Client: The target is prefoldin subunit 2 from Araneidae.

Target sequence: MSSDNRNYSRQEVKKKFELLRQTQRQLYAEMANAEVQLSDYREVLWALKNSDPAAKCFYSQPGVLVQRTVEEIFPIVVLDKEKLENEIEKLRLRIEEKSREVEQFRATFNIQFLSEEQSQAI

Starting binder sequence: MRAQVLLLPPGFDEEVVEELARFIERMDDEELTHEFFRLFRRVQRRYPLDPEEFAEAMESGDIEGFIERLERRAR

Predicted complex (target, then binder):
């Protein structure tokens, strides 16, 4: 690790760190969006669970609006929620990996962090 | 895929349901449809939707005004 300082200019170190931080911010943004989607699924499932199975719903897909009953649509929404939960778990692992990479890089090259709030404000 | 499901309120007759379907299809935008469904669900949860109020908005063409009223009620 200390030999890496000899092999890289300060500009190269800063550039690589900025790229790592950019990737980290992108992953957090993806996670936040996915969590909003998961909240929507939970709200939909709660409403369907508390409704008459024969009640009618609109179900929208790209270019298609379909009328279905609650009992027809419930398993579809459950499966879609499960797919999203799997995506969220994959994102969580990528965030953990990238965060460790950022911290190891910072510690190796003694880079002073900007405030985390400043990084997330935008 | 986003959760794009809208539970139809009791009391909406076939004519009102058809008008709502046409309104949603005219959006032709996945994100806009999603936000409309989300807003509609929040309003339904808090307040019974009046089928006559919705039908009047569709007939008058004042859908933006109807959406704005829904947004205020959802707060």
């Amino acid at each position: 690790m200390s030999s890496d300082n000899r092999n890289y200019s300060r500009q190269e170190v800063k550039k690589k760190f900025e790229l790592l931080r950019q990737t980290q911010r992108q992953l957090y943004a993806e996670m936040a969006n996915a969590e909003v989607q998961l909240s929507d699924y939970r709200e939909v499932l709660w409403a369907l669970k508390n409704s008459d199975p024969a009640a009618k719903c609109f179900y929208s897909q790209p270019g298609v609006l379909v009328q279905r009953t609650v009992e027809e649509i419930f398993p579809i929404v459950v499966l879609d929620k499960e797919k999203l939960e799997n995506e969220i778990e994959k994102l969580r692992l990528r965030i953990e990996e990238k965060s460790r990479e950022v911290e190891q890089f910072r510690a190796t090259f003694n880079i002073q962090f900007l405030s985390e709030e400043q990084s997330q404000a935008i | 895929m986003r959760a794009q499901v809208l539970l139809l309120p009791p009391g909406f007759d076939e004519e009102v349901v058809e008008e709502l379907a046409r309104f949603i299809e005219r959006m032709d935008d996945e994100e806009l449809t999603h936000e409309f469904f989300r807003l509609f669900r929040r309003v339904q949860r808090r307040y019974p939707l009046d089928p006559e109020e919705f039908a009047e908005a569709m007939e008058s063409g004042d859908i933006e005004g109807f959406i704005e009223r829904l947004e205020r009620r959802a707060r």

Consultant: The structures are model-generated, and every binding effect is predicted from them rather than measured.

Client: How would you characterise the impact of the binder mutation L6M on the bound state?

Consultant: It is predicted to be essentially unaltered. In the binder's strand, both L6 and M6 lie against target F58 and form a backbone hydrogen bond with it, so either hydrophobic side chain seems adequate. The starting design remains the reference, our best so far.

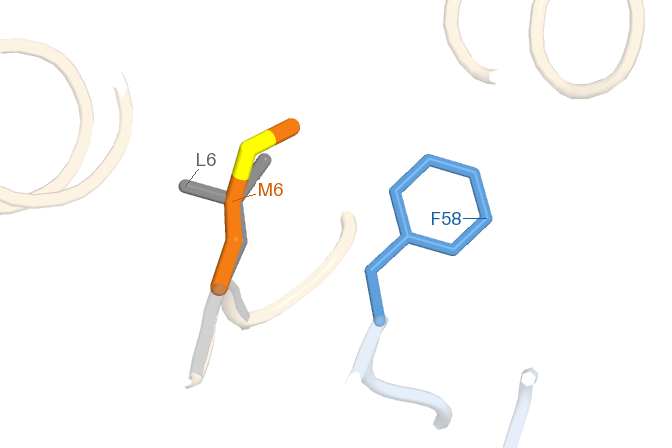
L6M beside target F58, with the old side chain in gray, the new one in orange and target residues in blue. Here and below, any dashes link polar atoms that lie close in one sampled model; the discussion ignores those that don't recur across predictions.

Client: Should I expect I24E to boost binding?

Consultant: No, expect a steep decline in predicted binding. I24, in the binder's first helix, rests on target F58 and L65, whereas the variant has no reliable bound model. Burying a charge against that hydrophobic pair is probably costly.

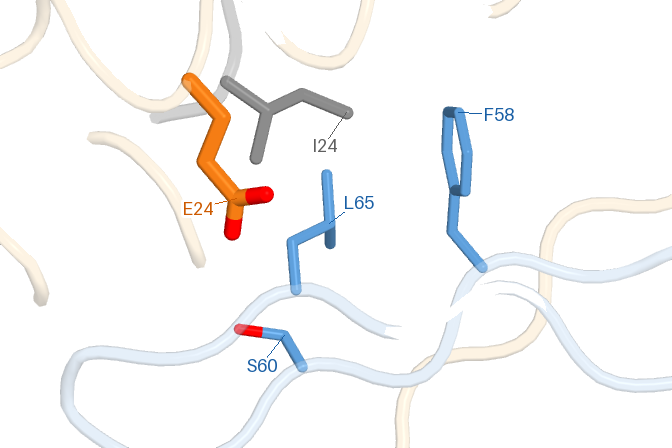
I24E overlaid on the reference's pose, with target F58, S60 and L65.

Client: I need a binder at least as good as the reference. Does L8I clear that bar?

Consultant: Yes, it is predicted to surpass it, and becomes the reference. Just past the binder's strand, I8 keeps the backbone hydrogen bond to target K56 and the packing against K56, C57, F58 and Q67. The unchanged contacts don't explain the gain, though isoleucine's branching may suit an extended backbone.

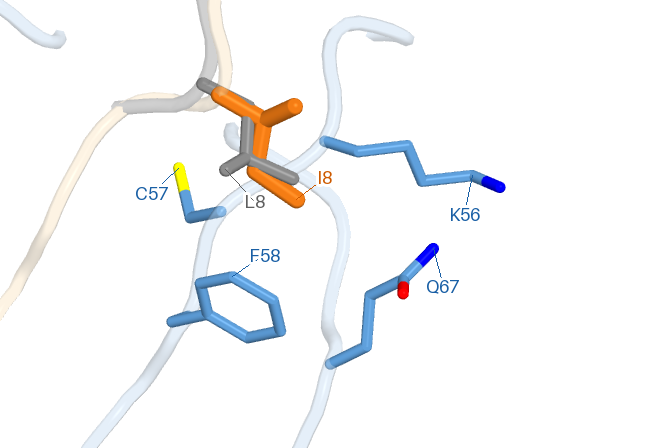
L8I among target K56, C57, F58 and Q67.

Client: Would Q4F hurt how this binder sticks to the target?

Consultant: Yes, it's predicted to hurt. Q4, just before the binder's strand, both packs against target S60 and hydrogen-bonds to its backbone. F4 keeps only the bond here, and the lost packing may account for the decline.

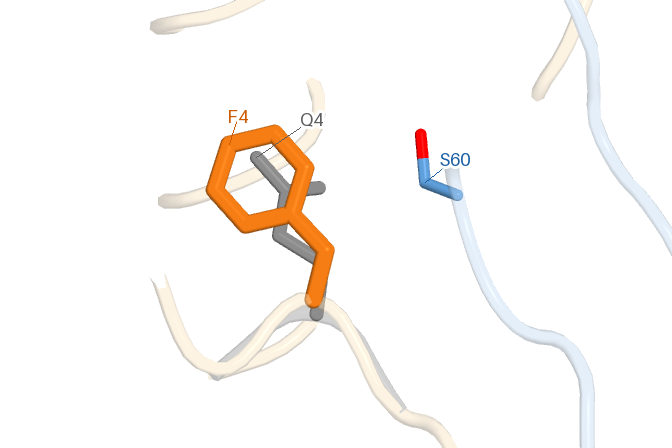
Q4F next to target S60.

Client: What does L6F+E25Q+E30Q+R38V do to the bound state?

Consultant: The prediction is that it destabilises it. Binder F6 and Q25 preserve the contacts with target F58 and L65, respectively. In the second helix, Q30 only grazes target P62, where E30 packs, and V38 gives up the salt bridge to target D40. Losing that charge pair is a plausible cause, but this trial cannot separate the mutations.

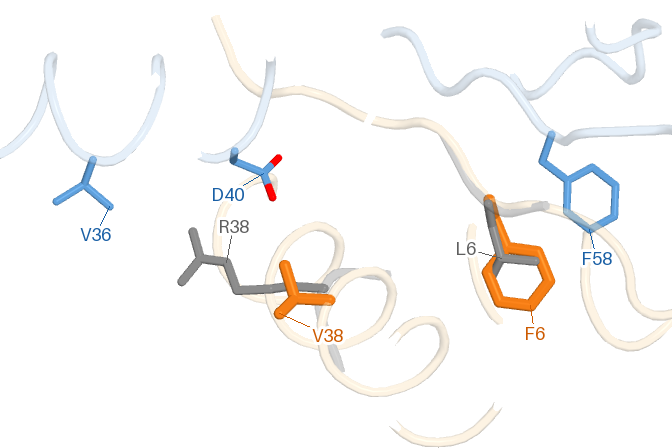
L6F and R38V with target V36, D40 and F58.

Client: Should I expect a boost from L7W+A21S+I24T+R41P?

Consultant: No, a large drop is predicted, with no convincing complex. In the reference, binder L7 touches target S51, A21 and I24 cover target F58, and R41 leans on target V44. The mutations add bulk to the strand, make the first helix's contact face more polar and put proline in the second helix. Any of these could be responsible.

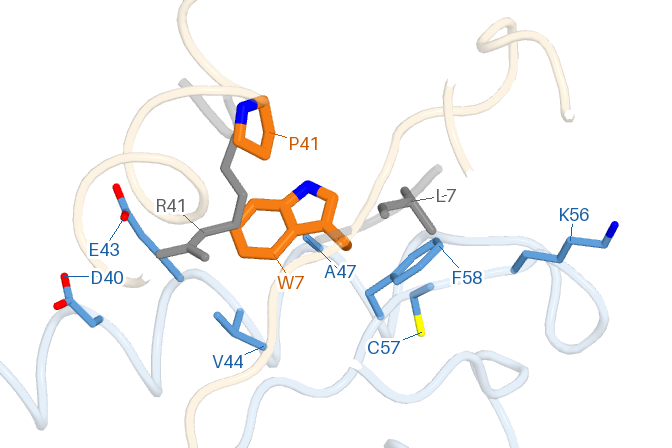
L7W and R41P with target D40, E43, V44, A47, K56, C57 and F58.

Client: Is I8R+L20M+E25L+R41F at least as good as the reference?

Consultant: No, it is predicted to fall far short, and no dependable pose emerges. Binder I8 and L20 normally meet target F58, while E25 meets L65 and R41 meets V44. Charged arginine in I8's closely packed site is one suspect among these mutations.

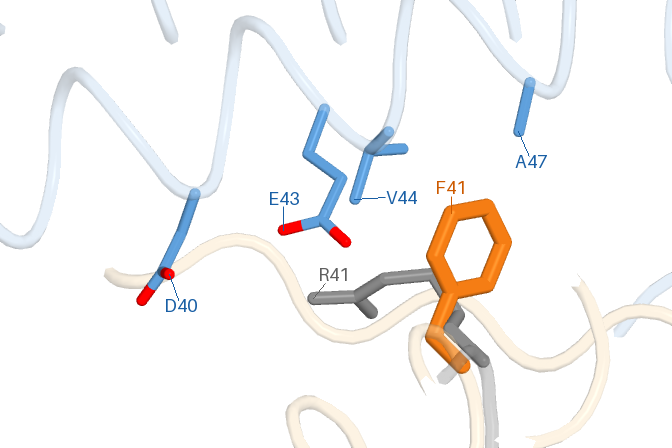
R41F with target D40, E43, V44 and A47.

Client: Would A3V+H34Y hurt binding?

Consultant: No, it should help, according to the prediction, and this becomes the reference. Near the binder's N-terminus, V3 retains alanine's contacts with target D40 and Y41 and also reaches V44. In the second helix, Y34 keeps histidine's hydrogen bond to target D40 but not its packing there. Valine may fill the space better, though neither mutation is tested alone.

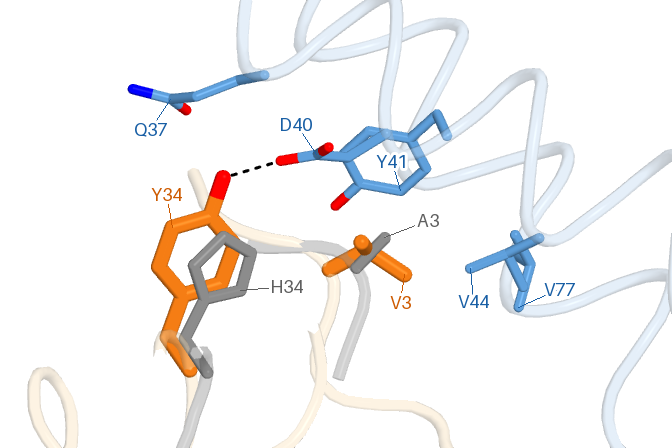
A3V and H34Y with target Q37, D40, Y41, V44 and V77.

Client: How would you characterise the impact of V17I?

Consultant: The modelled bound state is about as stable as before, so the reference stays. Either residue in the binder's first helix sits against target F58. Elsewhere, binder Y34 picks up packing on target D40, with no evident benefit.

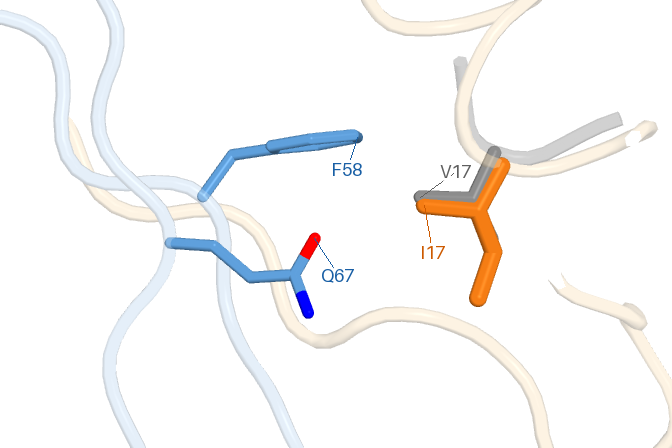
V17I near target F58 and Q67.

Client: Should I expect L7I+V17I to improve binding?

Consultant: No, expect no real change in predicted binding, and the reference stands. In the binder's strand, I7 trades leucine's contact with target S51 for the more hydrophobic A47, L48 and C57, while I17 stays on target F58. Binder Q4 gains a hydrogen bond to target S60, E14 a salt bridge to K56, and Y34 packing on D40, but binder V5 loses target I73. Extra contacts need not mean a better design.

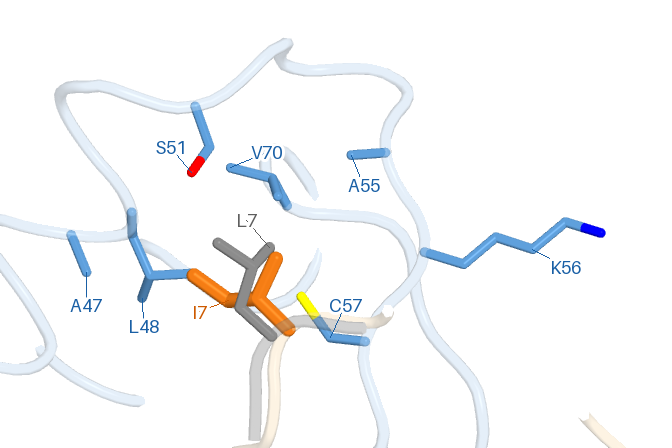
L7I with target A47, L48, S51, K56 and C57.

Client: Does V5W+R45P at least match the reference?

Consultant: No, it falls well below it in the predictions, without a credible bound pose. Binder V5 nestles among target V44, C57, Y59 and I73, where tryptophan may be too large. Binder R45 forms a salt bridge with target E43, which proline cannot make, and proline may also distort the second helix. Either mutation could explain the drop.

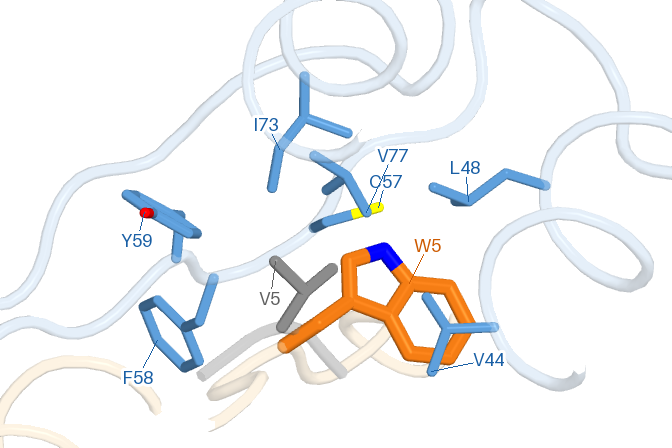
V5W among target V44, L48, C57, Y59 and I73.

Client: Would V3I+L7F+A21M+I24A weaken the binder's hold?

Consultant: Yes, it's predicted to hurt badly, leaving no trustworthy pose. Binder V3 sits on target D40, Y41 and V44, L7 on S51, and A21 and I24 on F58. The replacements are all nonpolar, so shape may be the problem: positions 3, 7 and 21 grow, while position 24 loses much of the side chain covering target F58 and L65.

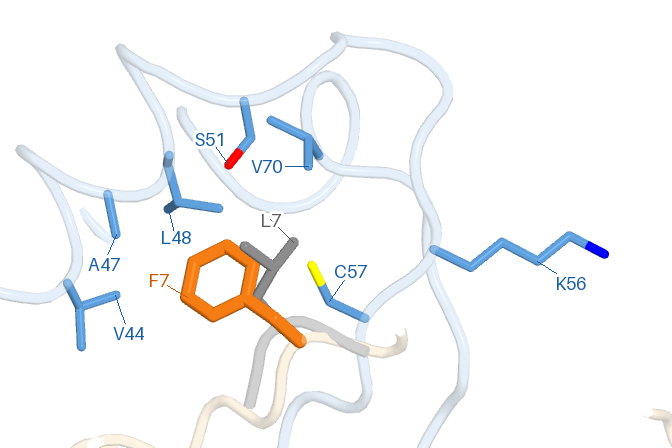
L7F with target V44, A47, L48, S51 and C57.

Client: How does Q4F+L7I+Y47G+A55V affect the bound state?

Consultant: It is predicted to stabilise it, making this the reference. Binder I7 again moves from target S51 to A47, L48 and C57. This time F4 keeps both the backbone bond and the packing with target S60. Binder positions 47, in a loop, and 55, in the third helix, have no consistent target contact before or after. Binder V5 loses target I73, and F37 loses S60. Given the earlier trials with Q4F and L7I, the gain may depend on the combination, and no single mutation earns the credit.

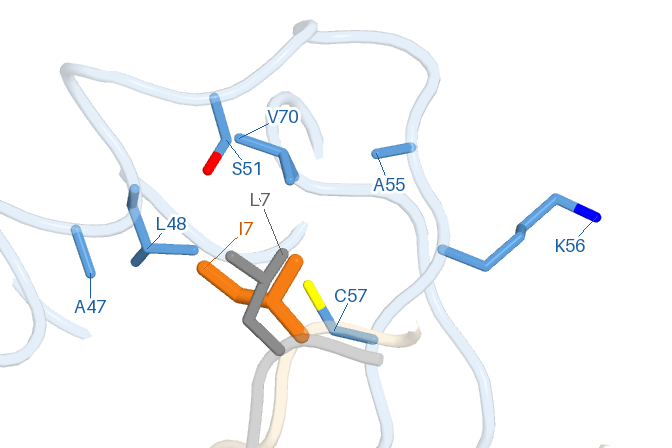
L7I beside target A47, L48, S51, K56 and C57.

Client: Is a boost likely from M1G+E14D?

Consultant: No, predicted binding is about level, so the reference is unchanged. Binder G1 keeps methionine's backbone hydrogen bond to target Y41 but loses the one to Q37 and the packing on D80. In the first helix, D14 forms a salt bridge with target K56 that E14 lacks in the reference. These effects may cancel, or each may be minor.

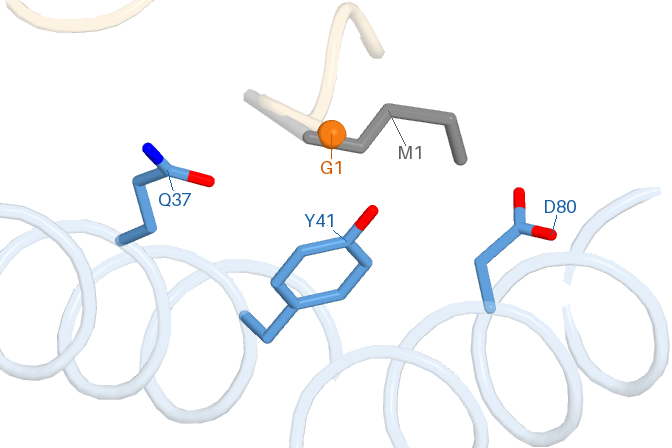
M1G near target Q37, Y41 and D80.

Client: I need something no worse than the reference. Does L6I+V17I qualify?

Consultant: Yes, it is predicted to match it, though it doesn't replace it. Both binder positions still pack against target F58, and I6 preserves the backbone bond. Binder M1 gains target K83 and F37 regains S60, while V5 loses C57. Positions 6 and 17 appear tolerant of similar hydrophobic residues.

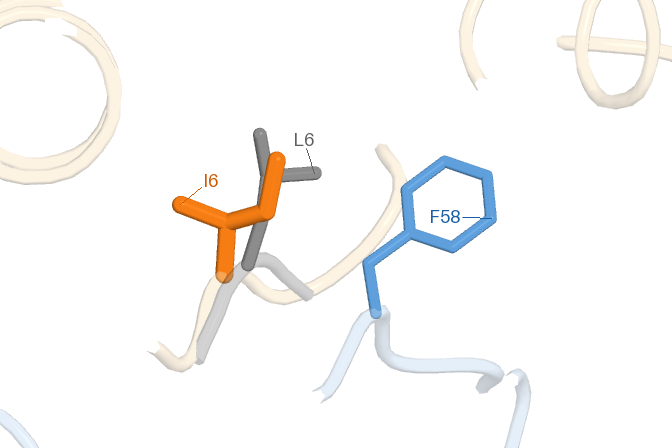
L6I against target F58.

Client: Would R26S hurt binding?

Consultant: No, the prediction shows no real effect, and the reference stays. Neither residue at this first-helix position makes lasting contact with the target, which probably explains the tolerance. Elsewhere, binder R41 gains packing against target E43.

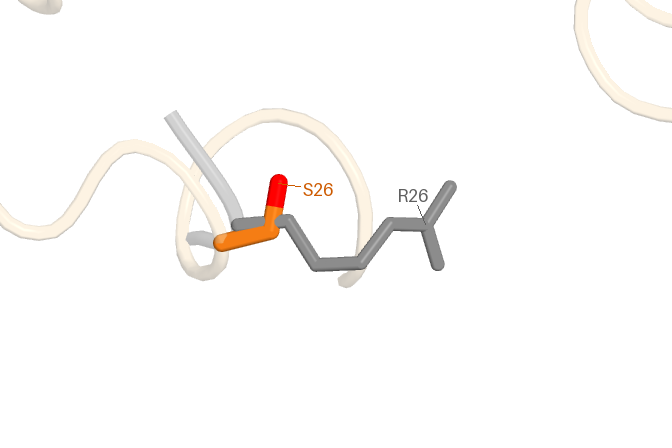
R26S, with no target residue close enough to be drawn.

Client: What is the impact of A21P on the bound state?

Consultant: It is destabilised in the prediction. Binder P21 keeps alanine's contact with target F58 and adds L65, but binder V5 and I8 both lose target C57, and I8 also loses Q67. Proline lacks the backbone NH a helix relies on, so it may distort the first helix and unsettle the strand.

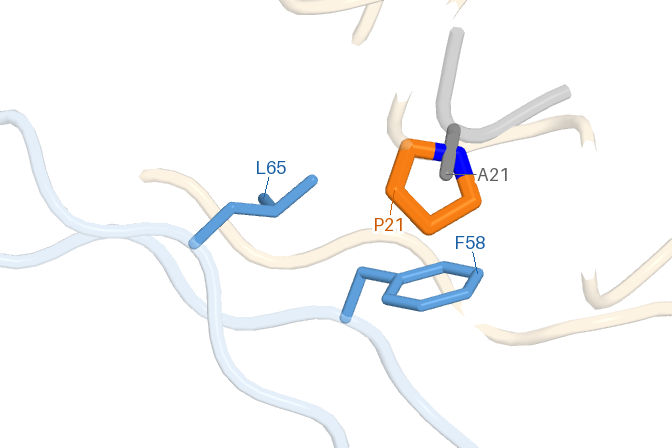
A21P with target F58 and L65.

Client: Should I expect M1L+L20F+F37W+R38G to strengthen binding?

Consultant: No, a severe decline is predicted, with no reliable complex. In the reference, binder M1 touches target Q37, Y41 and D80, L20 lies on F58, F37 brushes F58 and L65, and R38 pairs with D40. Larger rings may crowd target F58, while glycine removes the salt bridge and may loosen the second helix. Their separate effects are unknown.

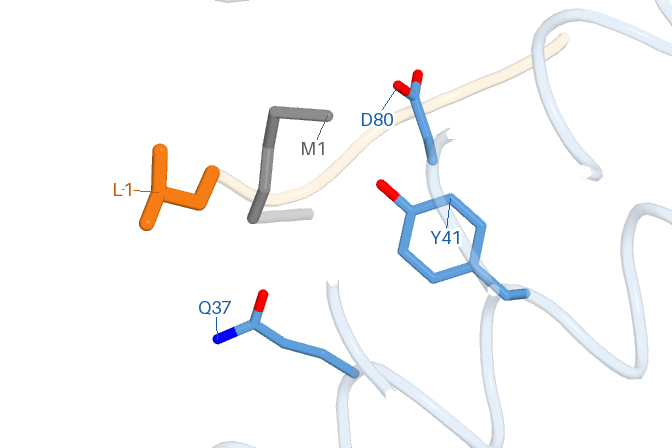
M1L beside target Q37, Y41 and D80.

Client: Which design is best overall?

Consultant: The one carrying A3V+Q4F+L7I+L8I+H34Y+Y47G+A55V. Its predicted binding is far better than the starting design's, and its interface is modelled with confidence.

Final binder sequence: MRVFVLIIPPGFDEEVVEELARFIERMDDEELTYEFFRLFRRVQRRGPLDPEEFVEAMESGDIEGFIERLERRAR

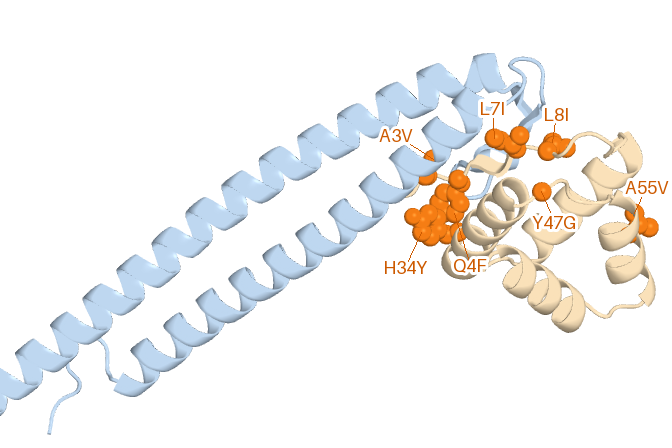
The final complex, with the target in pale blue, the binder in pale orange and side chains that differ from the start as orange spheres.

Client: What does this target want from a binder?

Consultant: The predictions favor strand pairing, with binder positions 4, 6 and 8 hydrogen-bonding to the backbones of target S60, F58 and K56. Around it they favor compact, branched hydrophobic residues: valine at 3 and 5, both reaching target V44, and isoleucine at 8, the only gain traced to a single mutation. Position 7 accepts leucine or isoleucine, and phenylalanine at 4 depends on context.

Target F58 and L65 appear to want nonpolar cover from binder V17, L20, A21 and especially I24. Target D40 is served by a hydrogen-bonding residue at binder position 34 and arginine at 38. There is latitude at 26, and for similar hydrophobic residues at 6 and 17.

The predictions argue against glutamate at 24 and proline at 21. Less certainly, since these appear only in combinations, they disfavor large aromatics at 5, 7 and 20, arginine at 8, smaller residues at 24, proline in the second helix and the loss of R38.